# Single and combined changes in a minibinder against a bacterial DinB superfamily protein

The target is a bacterial DinB superfamily protein.

Target sequence: MASSLIGVLKILFTRDLTKLREEISRYENEENLWRVAPGTTNSGGNLCLHLIGNLNTYIAAEFGGTGYVRDRAHEFAGKDIPVAELLVMIDRTIVDVNKGLDEVAEEQLLQDYPQLVFAEKTTTEYFLVHLAGHLSYHLGQINYHRRMLEAG

Starting minibinder: RLEELIARFVAAALRLLESGGSDEEVRAEVEHLEEAIEFEIMYYDNAEEFFARHIRSLSGESLAFVARRLEEAYGPNFARDVLRAVRELRRQ

The predicted pose of the binder on its target:
């Protein structure tokens, strides 16, 4: 039995976006979500907005045709968004990412990703795997942001 | 390499400024370079210094335009840190 990369990616994106949802909900003081920790440049809230914008742009809109229009400036300048609203955005992102991944045919994985995102073209499979790593990377940053700011 | 991407970004941003912000192909190029750079700068503690070296000679409208692009692409704290690094380089 062959497992597909798309099937694996759906599992990983759902797992890590669900963990993102949990991390956001675990901020005991919602104000900490928007604070910038020492030695860093972005709050956990802004990293969350960034992940939402990133995945809705490159997966949901590109393959699922959601019509999502990215506002990158808001991802890094937004603040004081209620946790409940962020959780709704994450839940929507899980659905729309999975729908977008369902539209990726196996043969597309070896073809160039439709947009030029890096300085050079990459295959669709390379970029999708990169996005999974990117989500995991920022999720780790958010986990430490929460733990460091809310430690005693 | 990050420095090459930054050089291309600065050149493209200045071309966009010269077009009054209306050249869709140049705007797309600037946006793609901003994305490519973002994936690189996460692994550097001193990315602000790399930017500062490439924009240290800009002034007036050009510097303000590039700084606004940095703010929109990487956040206000990053843009502030880059501008601080430019000022420090100019004192040397």
């Amino acid at each position: 039995m062959a497992s597909s990369l798309i099937g694996v990616l759906k599992i990983l994106f759902t797992r890590d976006l669900t963990k993102l949802r949990e991390e956001i909900s675990r901020y005991e003081n919602e104000e900490n979500l928007w604070r910038v920790a020492p030695g860093t440049t972005n709050s956990g809230g802004n990293l969350c907005l960034h992940l939402i914008g990133n995945l809705n742009t490159y997966i949901a809109a590109e393959f699922g045709g959601t019509g999502y229009v990215r506002d990158r400036a808001h991802e890094f300048a937004g603040k004081d968004i209620p946790v409940a609203e962020l959780l709704v955005m994450i839940d929507r992102t899980i659905v729309d990412v999975n729908k977008g991944l369902d539209e990726v045919a196996e043969e597309q994985l070896l073809q160039d990703y439709p947009q030029l995102v890096f300085a050079e073209k990459t295959t669709t499979e390379y970029f999708l795997v990169h996005l999974a790593g990117h989500l995991s990377y920022h999720l780790g940053q958010i986990n430490y942001h929460r733990r460091m700011l809310e430690a005693g | 390499r990050l420095e090459e991407l930054i050089a291309r970004f600065v050149a493209a941003a200045l071309r966009l400024l010269e077009s009054g912000g209306s050249d869709e192909e140049v705007r797309a190029e600037v946006e793609h370079l901003e994305e490519a750079i973002e994936f690189e700068i996460m692994y550097y503690d001193n990315a602000e210094e790399f930017f500062a070296r490439h924009i240290r000679s800009l002034s007036g409208e050009s510097l303000a335009f590039v700084a606004r692009r940095l703010e929109e692409a990487y956040g206000p704290n990053f843009a502030r840190d880059v501008l601080r690094a430019v000022r420090e380089l100019r004192r040397q």

No experiment has checked any of this; the structures and the effects of the changes are all computed predictions.

## E38R/M42K

The first mutant put two positive charges on the binder's helix 2, and the predicted effect was strongly negative. The starting design stayed the incumbent. There, E38 hydrogen-bonded to the target's H50 and formed a salt bridge with its R72, while M42 lay against H134 and Y137. With R38 and K42, the model found no dependable way to dock the two proteins. A likely reason is that R38 set a positive charge against R72, where the incumbent had an attractive pair.

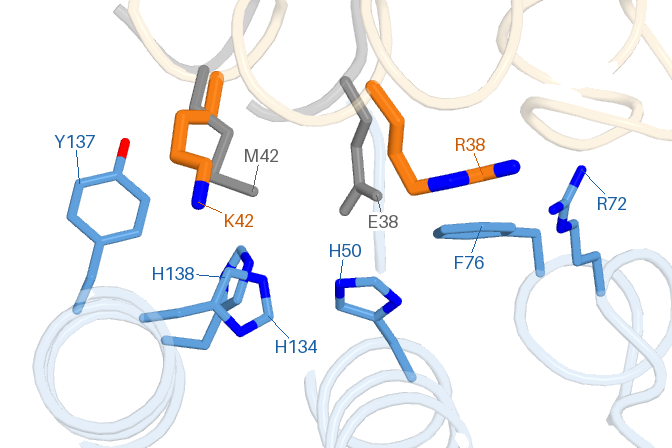
Close-up of E38R and M42K, with old side chains in gray, new ones in orange and target residues including H50, R72, H134 and Y137 in blue. Throughout, dashed lines are the polar contacts of just the one model drawn; a bond that most other predictions lack is treated as absent in the text.

## H32M/D81L

This mutant replaced a histidine on helix 2 and an aspartate on helix 5, and the predicted effect was positive. It became the incumbent, carrying M32 and L81 forward. H32 had used its side chain to hydrogen-bond to the backbone of the target's L116. M32 gave that up but covered both L116 and A119. Position 81 only grazed T41 before and after. The gain probably owes something to a greasy side chain meeting a greasy patch, though the two changes were never separated. It came despite the loss of L5's contact with A119 and of the modelled E38–R72 salt bridge.

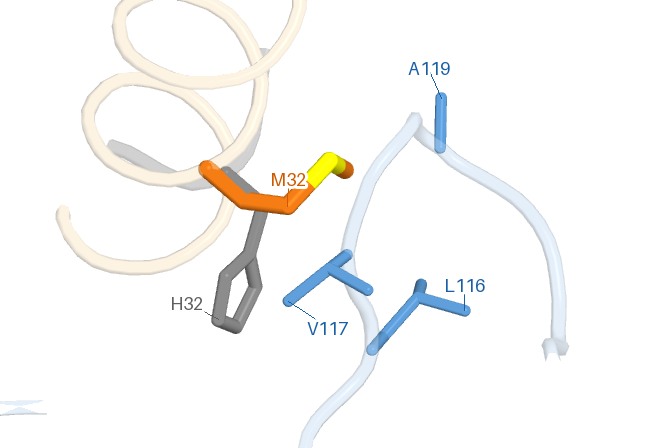
Close-up of H32M beside target residues L116, V117 and A119.

## M42Y/Y43W/P76F/F78L

Two changes on helix 2 and two on helix 5 gave a negative predicted effect, so the incumbent stayed. Y42 still touched the target's Y137 but lost M42's contact with H134 and its backbone hydrogen bond to Y137. On helix 5, L78 kept only a trace of the contact F78 had made with T41, and F76 in the binder lost P76's faint touch on the target's own F76. W43, like Y43, made no lasting contact. The binder's Y74 did gain a backbone hydrogen bond to N42. The bulkier, stiffer ring at 42 may simply have fitted less well than methionine, but four changes came together.

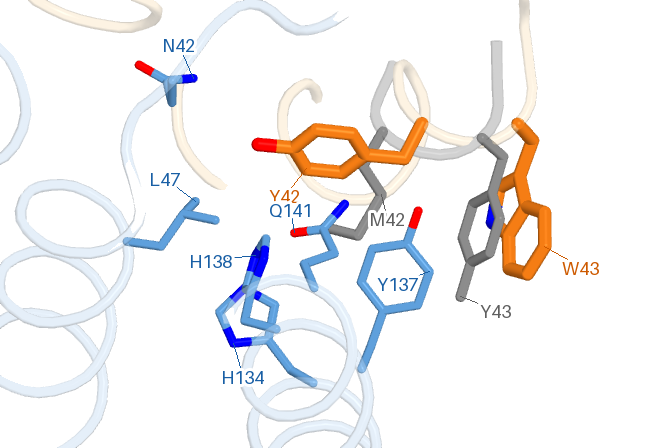
Close-up of M42Y and Y43W near target residues including N42, H134, Y137 and H138.

## E38D/N77G

Shortening the acid on helix 2 and removing a side chain on helix 5 had a neutral predicted effect, and the incumbent was kept. E38 had hydrogen-bonded to the target's H50, H134 and H138. D38 kept only the H50 bond but formed a salt bridge with R72. N77 had hydrogen-bonded through its side chain to the backbone of T41, and G77 could not. Since aspartate keeps the negative charge facing R72, it is a plausible stand-in for glutamate. Small gains elsewhere, such as a salt bridge from the binder's R1 to E120, may have offset the losses.

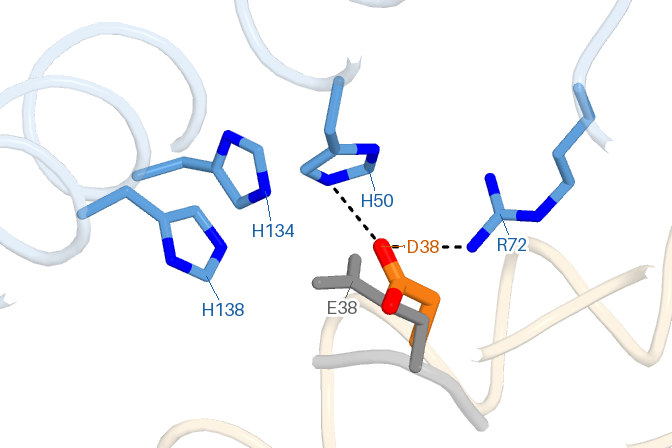
Close-up of E38D with target residues H50, R72, H134 and H138.

## M32E/L33F/E38Y/L81F

With three changes on helix 2 and one on helix 5, the predicted effect was strongly negative. The incumbent stayed, and the mutant had no trustworthy docked arrangement. M32 had covered the target's L116 and A119, and E38 had engaged H50, R72, H134 and H138; L33 and L81 had made only marginal contacts. One probable problem is charge: E32 brought one to a greasy patch, while Y38 removed the one facing R72.

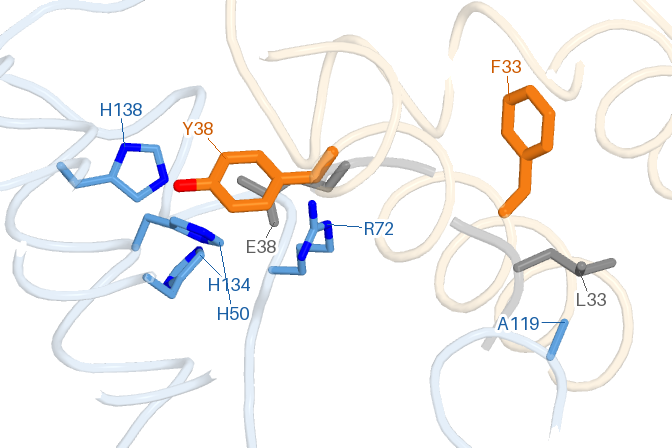
Close-up of E38Y and L33F, laid onto the earlier design's pose, with target residues including H50, R72, A119 and H134.

## M32Y/E38D/F39N/N77G

This mutant paired the earlier E38D/N77G with two new changes on helix 2, and the predicted effect was positive. It became the incumbent with all four changes. Y32 still covered the target's L116 and added a side-chain hydrogen bond to the backbone of F118. F39 had rested on H130 and H134; N39 instead hydrogen-bonded to the backbone of V117 and lay against F118 and F127. D38 held its salt bridge with R72. E38D/N77G had been neutral alone, so the gain probably depends on Y32, N39 or both, whose polar groups can satisfy exposed backbone in the target's loop.

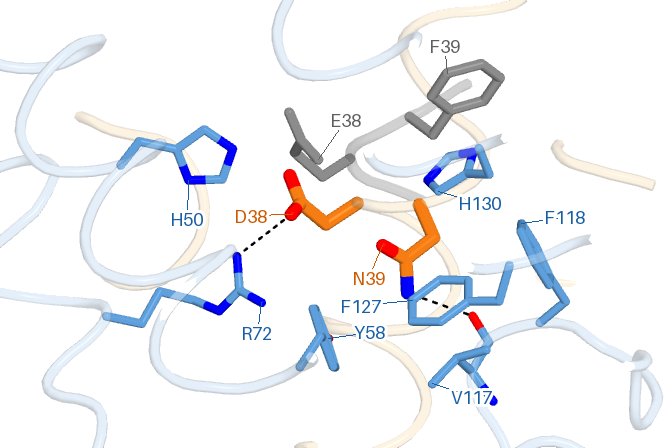
Close-up of F39N and E38D with target residues including R72, V117, F118, F127 and H130.

## E35R/E72D

Reversing a charge on helix 2 and shortening an acid on helix 4 had a neutral predicted effect, so the incumbent stayed. E35 had made only light contact with the target's Y58, R72 and V117. R35 settled against Y58 and hydrogen-bonded to the backbone of L116. D72 gained a backbone-to-backbone hydrogen bond with the target's A73. Against that, Y74 lost its backbone bond to N42 and F78 its contact with T41. The new contacts may have paid for the lost ones, including any cost of placing arginine near R72.

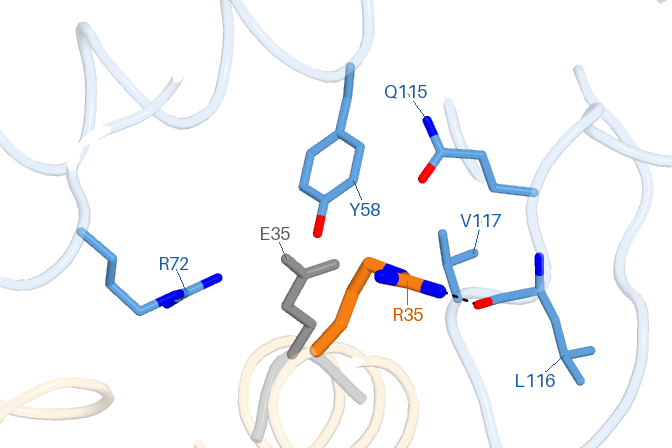
Close-up of E35R near target residues Y58, R72, Q115, L116 and V117.

## L5V/E40A/E72V/G75Q

These changes, spread over helices 1, 2 and 4 and a loop, had a strongly negative predicted effect. The incumbent stayed, as the model could not place this mutant with any certainty. L5 had rested on the target's A119 and E40 on F118, while E72 and G75 had made only slight contacts. V5 and A40 are smaller than the residues they replaced and may have covered less of the target, but nothing here shows which change mattered most.

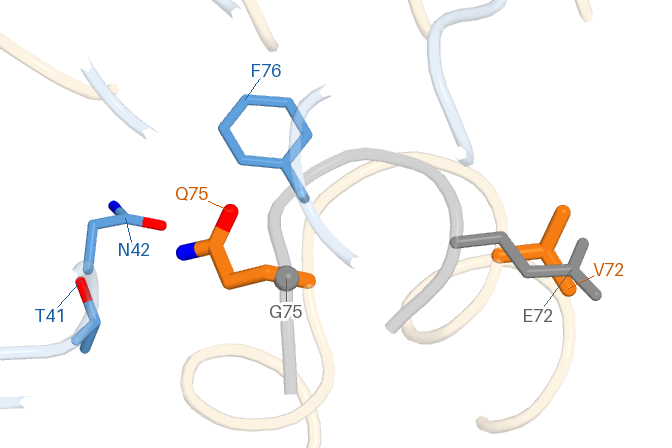
Close-up of G75Q and E72V with target residues T41, N42 and F76.

## N39F/E40L/E72Q/G77Q

Here two helix 2 positions became greasy while positions 72 and 77 became glutamine, and the predicted effect was strongly negative. The incumbent stayed. F39 touched more of the target than N39 had, reaching Y58, F118, F127 and H130, but lost the hydrogen bond to the backbone of V117. L40 dropped E40's contact with F118. Q77 gained contact with V36 and T41, while Y43 lost its hydrogen bond to H130. Greasy contact at 39 probably could not replace a polar partner for that backbone.

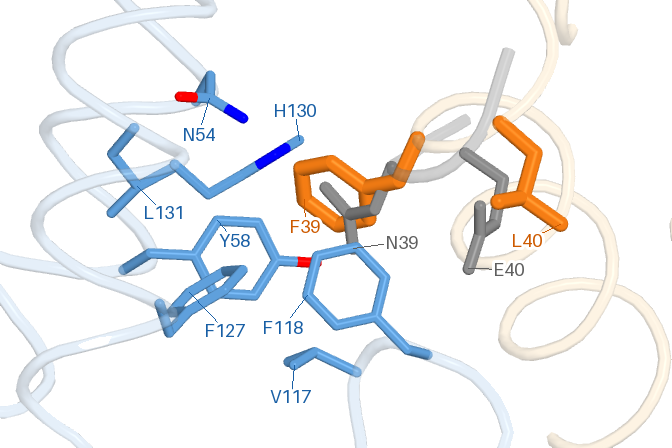
Close-up of N39F and E40L with target residues including Y58, V117, F118, F127 and H130.

## Y32F/N39V/E40S/M42F

All four changes fell on helix 2, and the predicted effect was strongly negative, leaving the incumbent in place. The modelled complex lost its definition. Y32 and N39 had hydrogen-bonded to the backbones of the target's F118 and V117, E40 had touched F118, and M42 had lain against H134 and Y137. Neither F32 nor V39 has a polar side chain with which to remake those two bonds, which is a reasonable partial explanation.

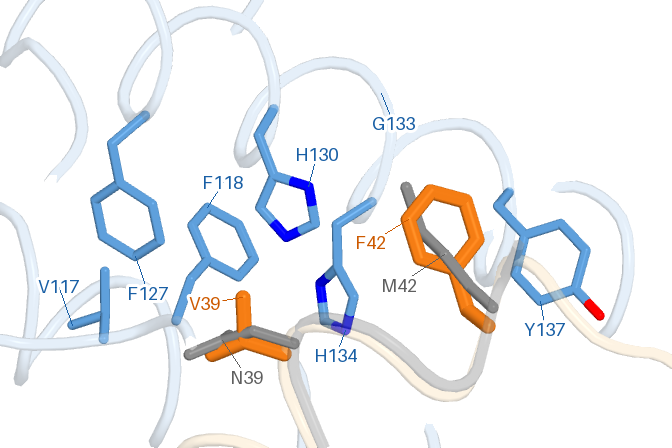
Close-up of N39V and M42F with target residues including V117, F118, H130, H134 and Y137.

## R8V/N39T/G75D/L81Y

One change each on helix 1, helix 2, a loop and helix 5 gave a strongly negative predicted effect. The incumbent stayed, with no reliable pose for the mutant. R8 had not touched the target, and G75 and L81 had only skimmed its loop around N42 and T41. N39 had the most to lose: its bond to the backbone of V117 and its contacts with F118 and F127. Threonine is polar too, but it is shorter and may not have reached as well.

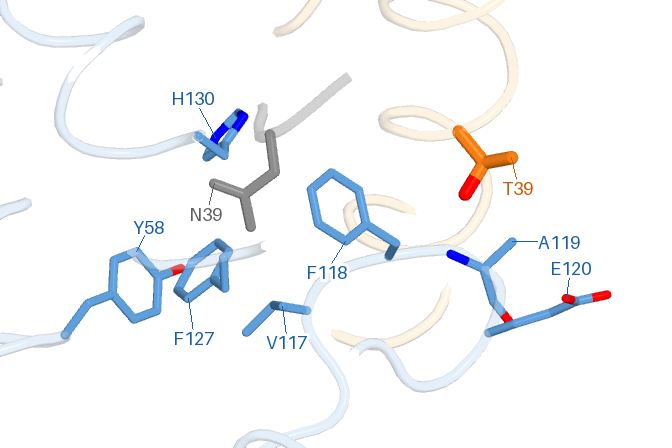
Close-up of N39T, laid onto the earlier design's pose, with target residues including Y58, V117, F118 and F127.

## L5M/R8M/E35M/A73R

Three methionines and an arginine, on helices 1, 2 and 4, had a strongly negative predicted effect. The incumbent stayed, and the mutant's docking was left unresolved. L5 had covered the target's A119, E35 had lightly touched Y58, R72 and V117, and the binder's A73 had sat close to R72 and F76. R73 would bring a positive charge near R72, a plausible source of repulsion. Losing E35 is a weaker explanation, because E35R had been tolerated.

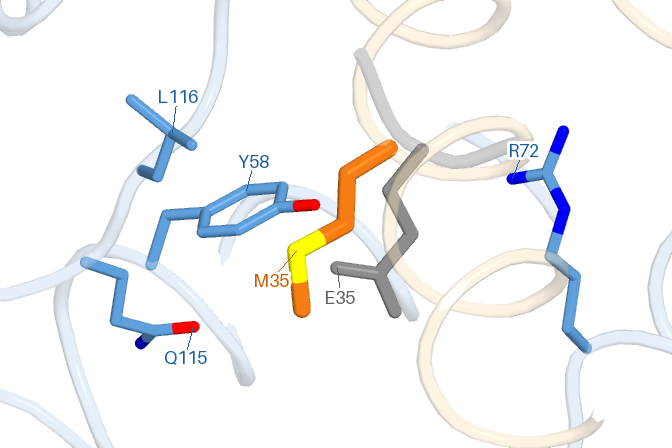
Close-up of E35M with target residues Y58, R72, Q115 and L116.

## Y32H/N39F/F78Y/R84E

Two changes on helix 2 and two on helix 5 had a negative predicted effect, and the incumbent stayed. H32 hydrogen-bonded to the backbones of the target's L116 and F118, so that position remained well engaged. F39 spread over V117, F118, F127, H130 and H134 but again lost N39's bond to the V117 backbone, which may be the main cost. Y78 kept F78's contact with T41, position 84 touched nothing, and E40 lost its hold on F118.

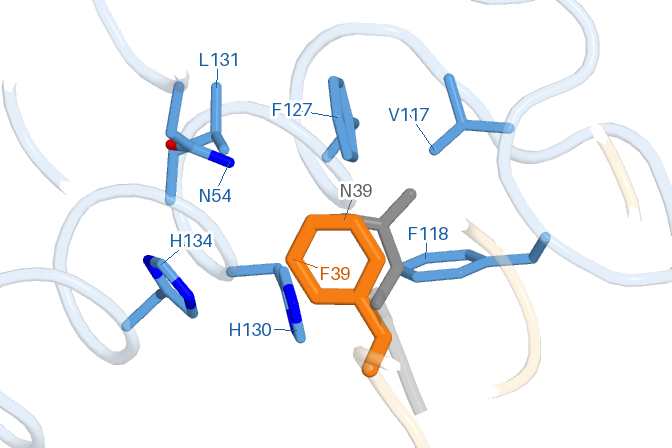
Close-up of N39F with target residues including V117, F118, F127, H130 and H134.

## L16W/D45P/P76A/F78Y

This mutant changed helix 1, a loop and two positions on helix 5, and the predicted effect was positive. It became the incumbent with all four changes. The contacts do not explain why. Positions 16 and 45 touched nothing on the target before or after, A76 gave up P76's faint contact with the target's F76, and Y78 rested on T41 just as F78 had. The benefit may lie within the binder itself, but that is only a guess.

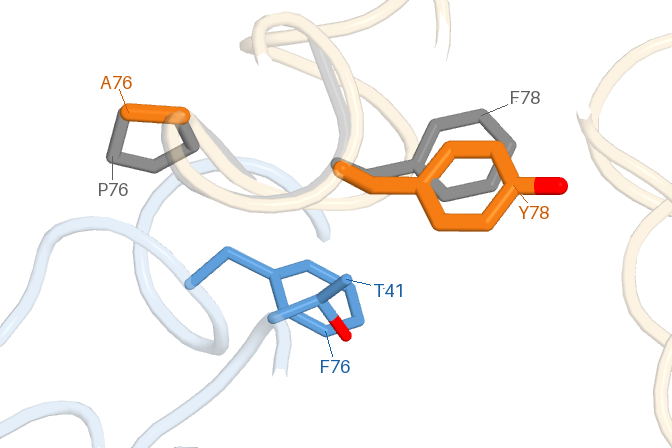
Close-up of F78Y and P76A with target residues T41 and F76.

## E40F/Y78W

One aromatic change on helix 2 and another on helix 5 had a strongly negative predicted effect, so the incumbent stayed. On paper little had moved: F40 still lay against the target's F118, as E40 had, and W78 still lay against T41, as Y78 had. The contacts therefore do not account for the drop. Both new side chains are larger, and crowding is possible but unproven.

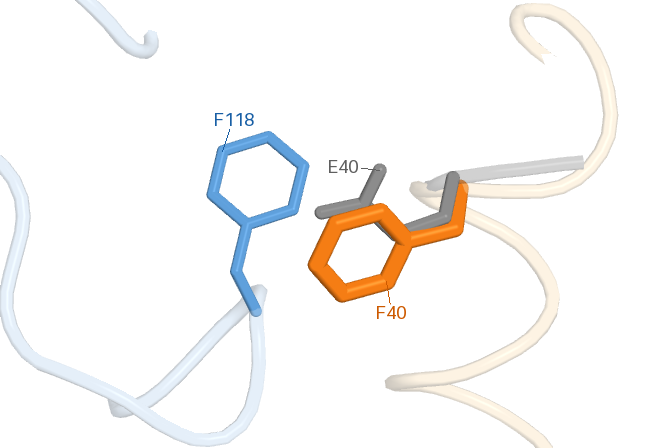
Close-up of E40F beside target residue F118.

## L5Y/N39V/E72M/G77L

The last mutant changed helices 1, 2, 4 and 5, and the predicted effect was strongly negative, with no convincing complex. The incumbent stayed. L5 had covered the target's A119, N39 had bonded to the V117 backbone and touched F118 and F127, and E72 and G77 had made only glancing contacts. Valine at 39 again offered no polar side chain for that backbone, a likely contributor among four changes.

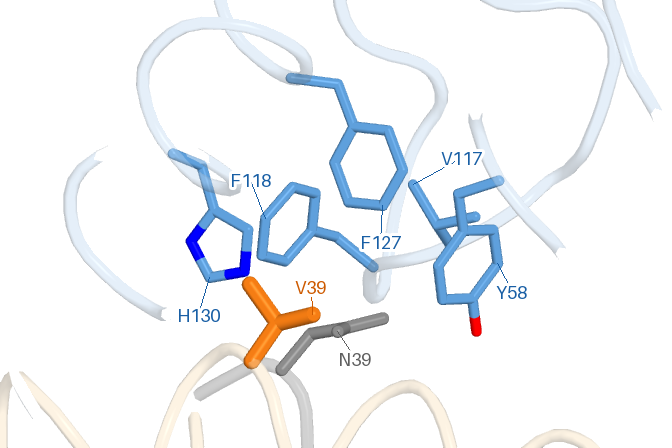
Close-up of N39V, laid onto the earlier design's pose, with target residues including Y58, V117, F118, F127 and H130.

## The final design

The overall best was the L16W/D45P/P76A/F78Y mutant, which also carried H32Y, E38D, F39N, N77G and D81L relative to the start. Its predicted effect against the starting design was strongly positive.

Final minibinder: RLEELIARFVAAALRWLESGGSDEEVRAEVEYLEEAIDNEIMYYPNAEEFFARHIRSLSGESLAFVARRLEEAYGAGYARLVLRAVRELRRQ

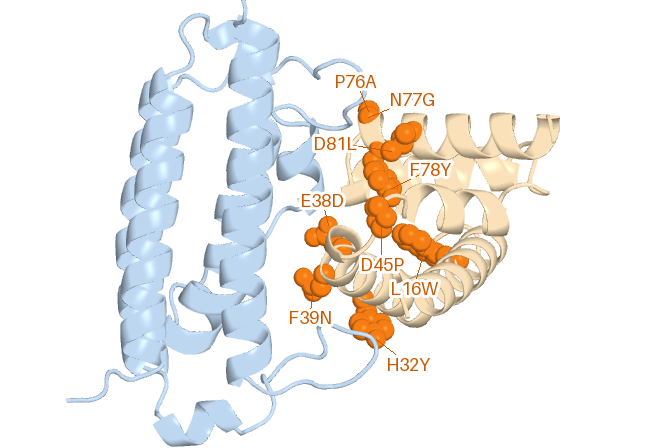
The whole final complex, with the target in pale blue, the binder in pale orange and the side chains that differ from the start as orange spheres.

## What this target wants from a binder

The predictions favor a binder whose helix 2 carries most of the interface. At 32, they favor a side chain that covers L116 and can also bond to nearby backbone; tyrosine did both. At 39, they favor asparagine, which bonds to the V117 backbone beside F118 and F127. Phenylalanine, valine and threonine there all came with losses, though always alongside other changes.

Position 38 should stay acidic to face R72: aspartate and glutamate both served, while arginine and tyrosine came with large losses. E35 pairs with Y58, R70 and R72 in the final model, but arginine was tolerated there. M42, against H134 and Y137, and E40, against F118, were best left alone, as was L5 on A119; every replacement tried at these three came with a loss. At 78, tyrosine or phenylalanine suits T41 better than leucine or tryptophan appeared to.

The main things to avoid are positive charge at 38, and probably at 73, near R72, and greasy side chains at 39 that leave the loop backbone without a partner. More contact was not always better. Because most changes came in groups, these are leanings, not rules.